Biochemist: A lone tryptophan, flanked by other aromatic rings and lysines, marks the site on our target, a putative cold shock protein from Piroplasmida.

The target is: MTRLNGVCKWFNNKKGYGFITLENGEDVFVHQSEIYADGFRSLHENEKVELEVIMDNNRKKAIHVTGPNGTHVTGTNSHYGRNDNDKFNDGYNRY

The starting antibody Fv is: VH: QVQLQESGPGLVKPSETLSLTCTVSGGSINSSEFLWTWIRQSPGKGLEWIGHIIALGATAYNPSLKSRLTISIDTSKTQFSLKLSSVTAADTAIYYCVRDNNLLDQYIWGQGTMVTVSS VL: DIQMTQSPSSLSASVGDRVTITCQASQDIDFELNWYQQKPGKAPKLLIYDASNLQTGVPSRFSGSGSGTDFTFTISSLQPEDIATYFCQHSTFDFWAFGGGTKVEIK

In silico complex, binder last:
Amino acid sequence: MTRLNGVCKWFNNKKGYGFITLENGEDVFVHQSEIYADGFRSLHENEKVELEVIMDNNRKKAIHVTGPNGTHVTGTNSHYGRNDNDKFNDGYNRY
Amino acid sequence: QVQLQESGPGLVKPSETLSLTCTVSGGSINSSEFLWTWIRQSPGKGLEWIGHIIALGATAYNPSLKSRLTISIDTSKTQFSLKLSSVTAADTAIYYCVRDNNLLDQYIWGQGTMVTVSS
Amino acid sequence: DIQMTQSPSSLSASVGDRVTITCQASQDIDFELNWYQQKPGKAPKLLIYDASNLQTGVPSRFSGSGSGTDFTFTISSLQPEDIATYFCQHSTFDFWAFGGGTKVEIK
């Protein structure tokens, strides 16, 4: 799989999806399940990412989305409604 | 000012394909922030999500319908559509198209169209 | 998938009564739950988004509360025009889930 560079165009934390703009200007769909995060899987606007693109039923989507050099993404801290006393539960598994 | 209108046959025979079109007026269908959604409501039952599509063609479908379901979008006609194959009486419902604005908490619903599956 | 269990399925109340409807999610959905009103022959209308936020133009007698798995919708003083069916709803990109609905009638 070819690793590509992109920038987060926008990401909806509630819905768990967004779009990444590739270096060629193409926008690609990203789902939260493909985001490599330490905690809540999200992206912030203009965040630099690395990714791969696959075709699924004639639709492009991003997979294996990381920060530069395979790092965790930065994302947003969207812990609204969580109990802060659960600090050992860093992951947010969204359905 | 944006309006959604469902159209299609009100009567479909069992085993045939139900085909509906939602026409969007007063706004663009090209923006990526909108989820173009189909929802149905059967008599005596609650609301059931069918599926949705975004302008770049990504879809999500209700697993119970997925094997029979195609949702598509035609940006040149400002329309999106639903095809549900091999229908039965259980598919009799009011069908709504909905614009879900994922950047805002705003939904625009069509008026709904009744579809009856009967011989 | 997430299931939304709504109760009661129907209720009868007098004008001026406080009405309470509950919705329980099978998993923690944080605050991401909406409440809709549907009058006969009409499409559903959003009243409350993200558990507690009143949609523009909705009377202040409607309110919502809760987070996690347990959510409450309240009409503080029932009016004749509030006769309708009410639904809770949660959605992500992958699915929409609706409660079974609560039919509200006047005694």

Structural biologist: All structures and outcomes here are computed predictions, untested by experiment. Numbering is sequential along each chain. Antibody residues carry VH or VL; the rest belong to the target.

Biochemist: If we make VL p.Phe93Tyr, do we lose affinity?

Structural biologist: Yes, predicted affinity falls sharply. In CDR-L3, VL Phe93 rests against Tyr17 and Phe29 and shares a backbone hydrogen bond with Lys15. The mutant cannot be placed reliably, so a poor fit for the added hydroxyl is only an inference. Phenylalanine stays.

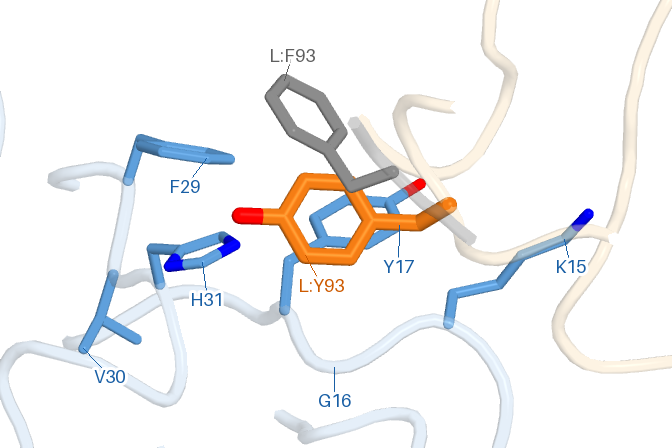
VL p.Phe93Tyr is overlaid on the earlier pose, with the old side chain gray, the new one orange, and target residues including Lys15, Tyr17 and Phe29 blue. These views use one predicted model apiece and draw its polar contacts as dashes; the text follows the consensus of the predictions, so the two can differ.

Biochemist: Would VH p.Tyr107Arg help or hurt the interaction?

Structural biologist: Hurt, by prediction, so tyrosine stays. This CDR-H3 residue only grazes Lys15, and the mutant has no dependable pose. Arginine may bring an unwelcome positive charge near that lysine.

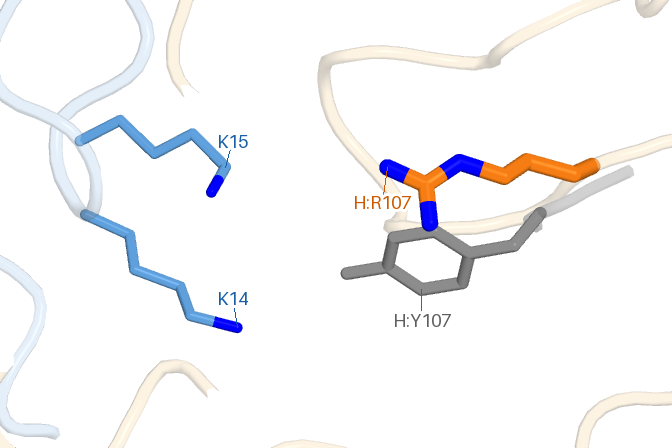
VH p.Tyr107Arg is shown with target Lys14 and Lys15.

Biochemist: Would VL p.Asp28Ile + VL p.Ile29Tyr + VL p.Asp94Leu tighten or loosen the grip?

Structural biologist: Neither, the predictions suggest. In CDR-L1, VL residue 28 remains peripheral, while VL Tyr29 gains contact with Asn93, Arg94 and Tyr95. In CDR-L3, VL Leu94 touches His31 and Tyr95 but loses aspartate's hydrogen bond to His31. Gains and losses may cancel, and none is kept.

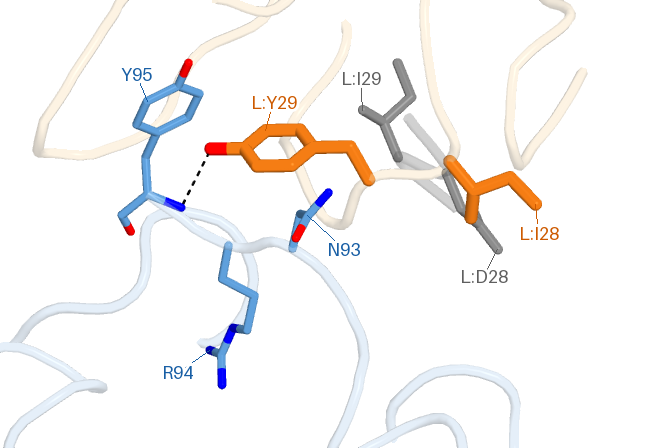
VL p.Asp28Ile + VL p.Ile29Tyr appear with target Asn93, Arg94 and Tyr95.

Biochemist: Does the VH p.Ala58Ile mutant bind more tightly than the best design so far?

Structural biologist: Yes, far more tightly in the prediction, and it carries forward. The CDR-H2 alanine touches only Phe29; isoleucine also reaches Arg59 and Lys61. Its larger nonpolar surface probably suits both the ring and the hydrocarbon stems of those basic residues. A backbone hydrogen bond to Arg59 also passes from VH Gly57 to VH Leu56.

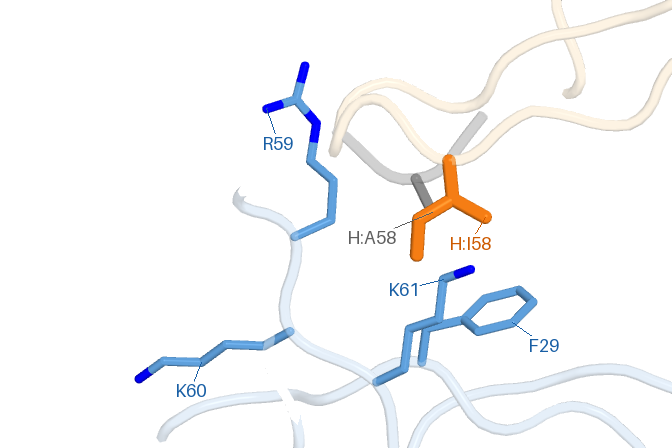
VH p.Ala58Ile is shown with target Phe29, Arg59 and Lys61.

Biochemist: Tell me whether VL p.Gln27Asn leaves binding better or worse.

Structural biologist: Neither; predicted binding looks about equal. The CDR-L1 glutamine merely brushes Asn89, Asp90 and Tyr92, and the shorter asparagine makes no lasting contact. There seems little to lose, and glutamine stays.

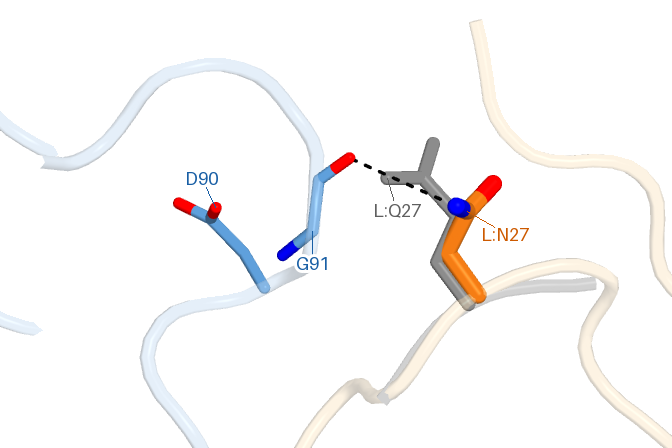
VL p.Gln27Asn appears with target Asp90 and Gly91, the old binder overlaid on the new pose.

Biochemist: If VH p.Ser32Asn + VH p.Ile54Leu + VH p.Leu56Asn were the only differences, would binding remain the same?

Structural biologist: No, it is predicted to increase, and all three are kept. VH residue 32, in CDR-H1, touches Phe19 either way. In CDR-H2, VH Leu54 spans Tyr17, Phe19 and Phe29, where isoleucine meets only Phe29, while VH Asn56 largely gives up contact with Phe19 and Arg59. Broader coverage of the rings may explain the gain, but no mutation is isolated.

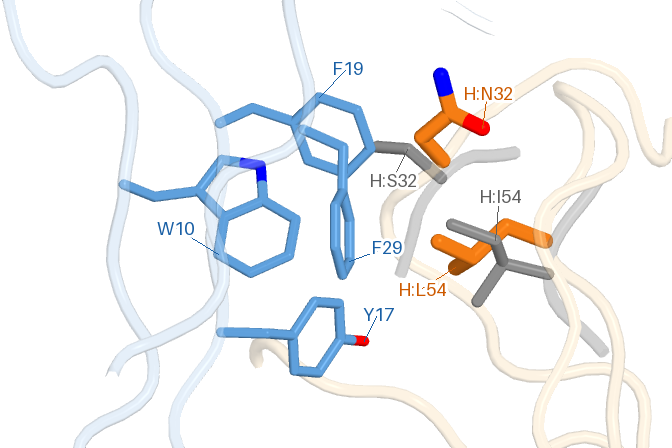
VH p.Ser32Asn + VH p.Ile54Leu appear with target Trp10, Tyr17, Phe19 and Phe29.

Biochemist: If we make VH p.Asn32Trp + VH p.Asn56Ala + VL p.Asp50Tyr, do we lose affinity?

Structural biologist: Yes, computed affinity drops steeply, so none is kept. VH residue 32 trades Phe19 for Trp10, and VH Ala56 settles against Phe19. In CDR-L2, VL Tyr50 still touches Lys14 but cannot replace aspartate's salt bridge. That loss plausibly contributes, though the other mutations may too.

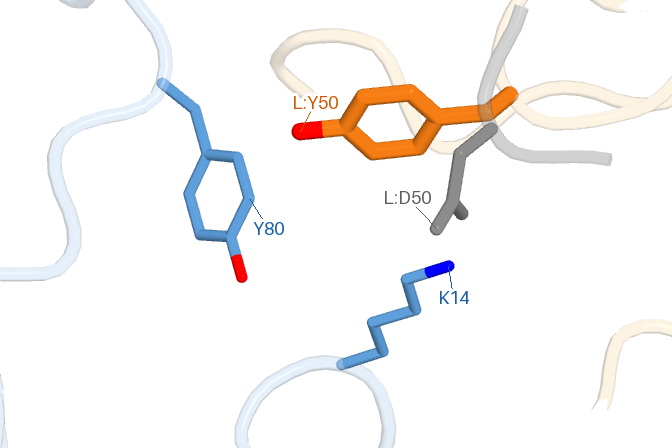
VL p.Asp50Tyr is shown with target Lys14 and Tyr80.

Biochemist: Would VH p.Asn56Lys + VL p.Asp94Gln help or hurt?

Structural biologist: Hurt badly, by prediction, and both are dropped. The antibody adopts a different pose, with VH Lys56 at Ser33 and Glu34, and VL Gln94 at Phe40 and Arg41. The hydrogen bond from VL Asp94 to His31 is gone, and even a new salt bridge to Glu34 apparently fails to compensate for the rearrangement.

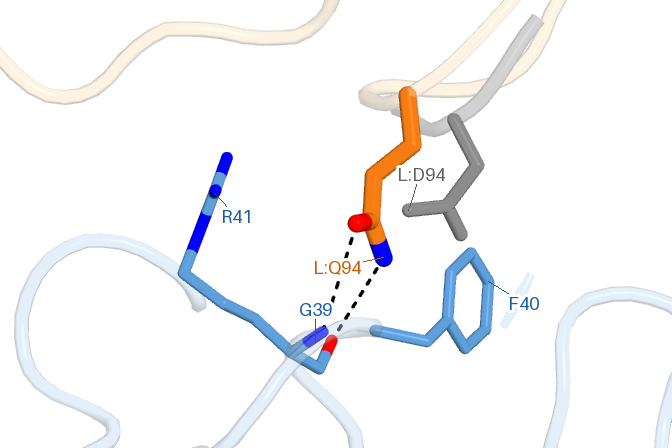
VL p.Asp94Gln appears with target Phe40 and Arg41, the old binder overlaid on the new pose.

Biochemist: Would VH p.Asn102Leu + VL p.Asp30Arg tighten or loosen the grip?

Structural biologist: Neither, as modelled, so the pair is set aside. In CDR-H3, VH Leu102 keeps Trp10, Tyr17 and the backbone hydrogen bond to Asn12, losing the side-chain bond but adding contact with Lys15. In CDR-L1, VL residue 30 goes from skimming His79 and Gly81 to lying against Phe40 and Phe88. The pose shifts, and the exchanges seem to balance.

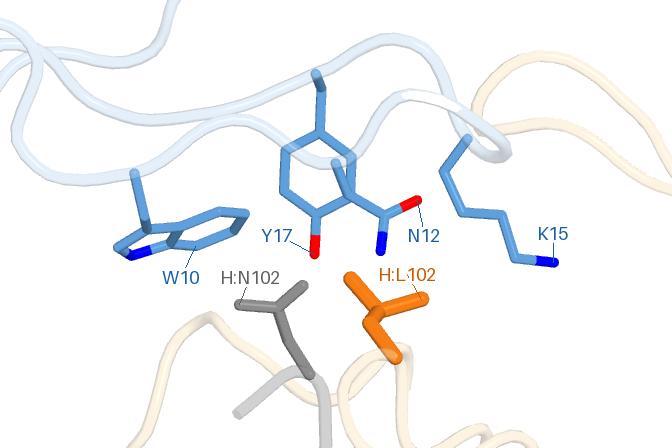
VH p.Asn102Leu is shown with target Trp10, Asn12, Lys15 and Tyr17.

Biochemist: Does the VH p.Ile58Arg mutant bind more tightly than the best design so far?

Structural biologist: No, far less tightly in the prediction. Arginine keeps Phe29, forms a salt bridge with target Asp56 and hydrogen bonds to the backbone of Arg59 and Lys60. But the pose shifts, and the packing against Arg59 and Lys61 disappears. This basic neighbourhood probably prefers a nonpolar partner, and isoleucine stays.

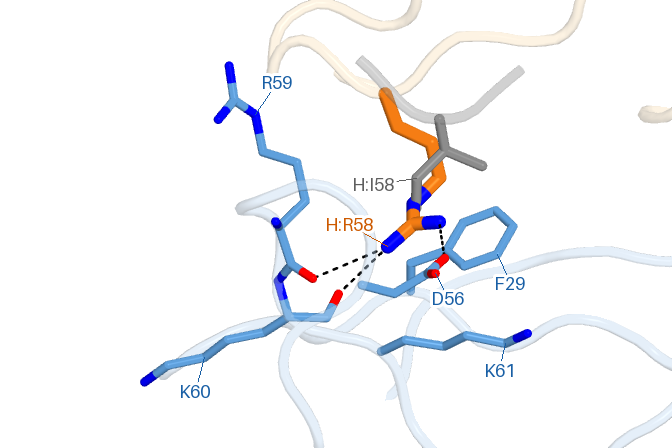
VH p.Ile58Arg is shown with target Phe29, Asp56, Arg59, Lys60 and Lys61.

Biochemist: Tell me whether VH p.Leu35Trp + VH p.Tyr107Arg + VL p.Gln27Tyr leaves binding better or worse.

Structural biologist: Much worse, as computed, and none is kept. In CDR-H1, VH Trp35 retains Lys15 and Tyr17, adding a hydrogen bond to the latter. VL residue 27 moves from Asn89 to Gly81 and Tyr92. VH Arg107 puts positive charge beside Lys15, which loses its salt bridge with VH Asp100. Repulsion would fit the arginine's result alone, but VH Leu54 also loses Tyr17, and VH Ile58 loses Lys61.

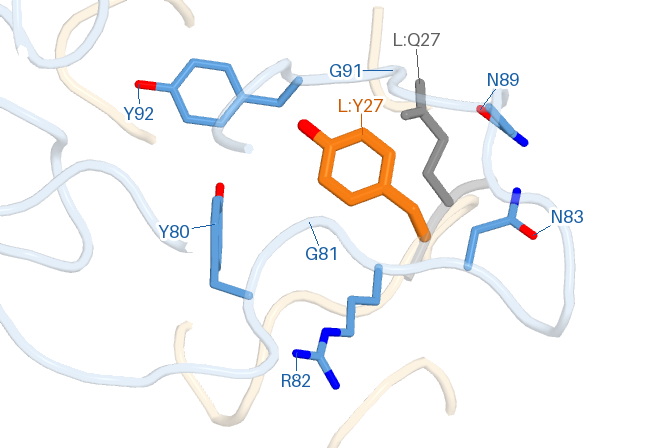
VL p.Gln27Tyr appears with target residues including Gly81, Asn89 and Tyr92.

Biochemist: If VL p.Phe31Tyr were the only difference, would binding remain the same?

Structural biologist: Yes, it is expected to stay about the same. The CDR-L1 phenylalanine has no consistent partner, whereas tyrosine leans on Tyr80. That loop contact apparently adds little, and phenylalanine stays.

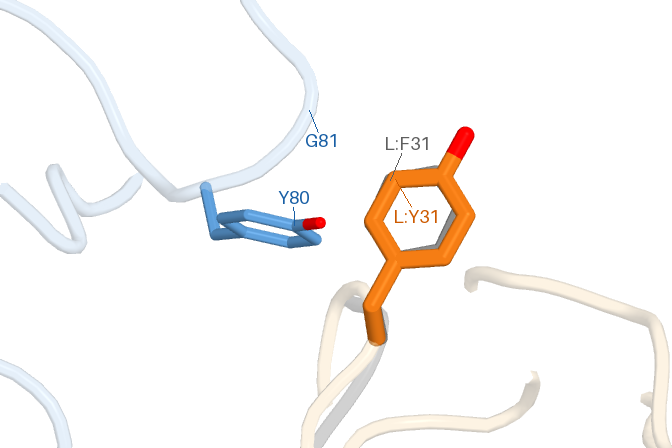
VL p.Phe31Tyr appears with target Tyr80 and Gly81, the old binder overlaid on the new pose.

Biochemist: If we make VH p.Asn56Trp + VH p.Asn102Gln + VL p.Ile29Leu, do we lose affinity?

Structural biologist: Yes, predicted affinity falls a long way, so all are dropped. VH Trp56 gains packing against Phe19 and Asp27. VH Gln102 keeps the hydrogen bonding to Asn12 but leaves Trp10, and VL residue 29 loses a faint touch on Tyr80. Losing Trp10 may matter, but the contacts do not settle the cause.

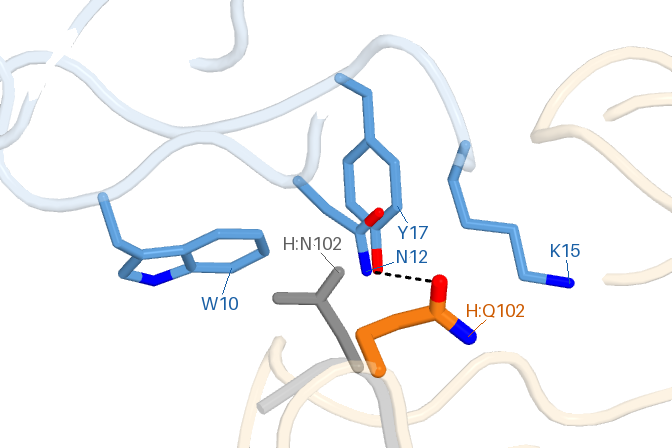
VH p.Asn102Gln is shown with target Trp10, Asn12, Lys15 and Tyr17.

Biochemist: Would VH p.Leu54Tyr + VL p.Phe93Leu help or hurt?

Structural biologist: Hurt greatly, by prediction, and neither is kept. Both original residues press against Tyr17 and Phe29, and the mutant yields no trustworthy pose. Reshaping both may spoil the fit to those rings, though their effects cannot be separated.

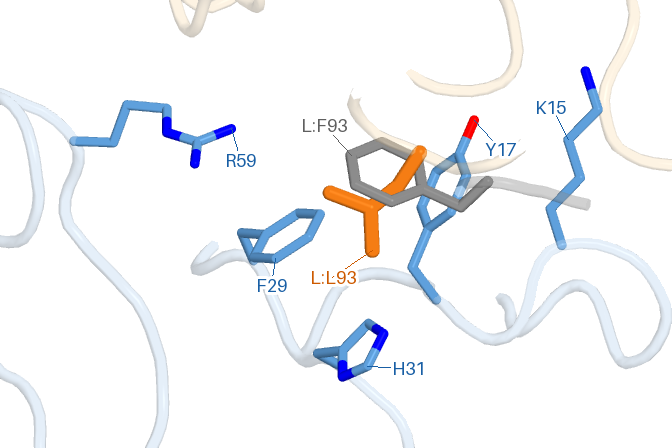
VL p.Phe93Leu appears with target residues including Lys15, Tyr17 and Phe29.

Biochemist: Would VH p.Asn102Ser + VL p.Asp30Gly tighten or loosen the grip?

Structural biologist: Tighten it, as modelled, and both carry forward. VH Ser102 keeps Trp10, Tyr17 and the backbone bond to Asn12. It swaps the side-chain hydrogen bond to Asn12 for one to Tyr17 and also touches Lys15. VL residue 30 stays marginal, grazing Tyr80 instead of His79 and Gly81. Serine may fit more neatly, but glycine could contribute through loop flexibility.

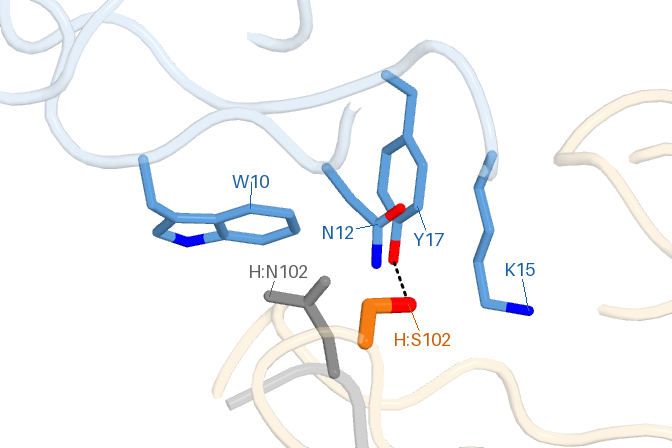
VH p.Asn102Ser is shown with target Trp10, Asn12, Lys15 and Tyr17.

Biochemist: Which design comes out best overall?

Structural biologist: The one carrying VH p.Ser32Asn + VH p.Ile54Leu + VH p.Leu56Asn + VH p.Ala58Ile + VH p.Asn102Ser + VL p.Asp30Gly. It is predicted to bind far better than the start, with a confidently modelled interface.

Its sequence is: VH: QVQLQESGPGLVKPSETLSLTCTVSGGSINSNEFLWTWIRQSPGKGLEWIGHILANGITAYNPSLKSRLTISIDTSKTQFSLKLSSVTAADTAIYYCVRDNSLLDQYIWGQGTMVTVSS VL: DIQMTQSPSSLSASVGDRVTITCQASQDIGFELNWYQQKPGKAPKLLIYDASNLQTGVPSRFSGSGSGTDFTFTISSLQPEDIATYFCQHSTFDFWAFGGGTKVEIK

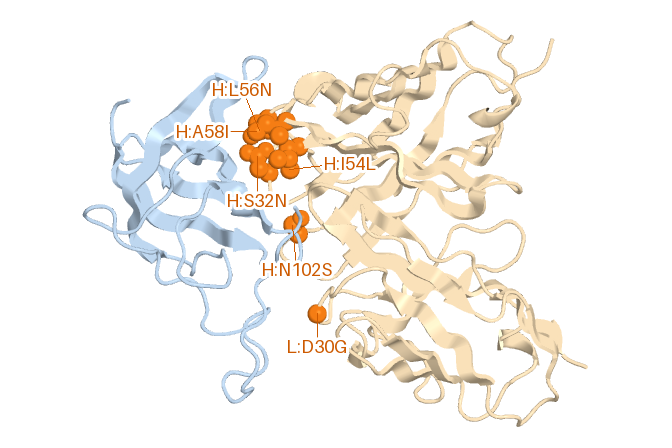
The final complex shows the target pale blue and the binder pale orange, with side chains that differ from the start as orange spheres.

Biochemist: What does this target want from a binder?

Structural biologist: The predictions favor nonpolar cover over the strand residues Tyr17, Phe19 and Phe29, supplied by VH Leu35, VH Leu54, VH Ile58 and VL Phe93. VH Ile58 is the only gain traced to a single mutation. Beside Trp10, they favor a compact residue such as VH Ser102 that touches the ring and bonds through its backbone to Asn12.

They also favor keeping acidic partners for the loop lysines: VH Asp105 and VL Asp50 for Lys14, and VH Asp100 for Lys15. They argue against arginine at VH 58 or VH 107 and against tyrosine at VL 93. Extra CDR-L1 contacts with the target's tail bring no evident predicted gain, so the aromatic face and its neighbouring lysines come first.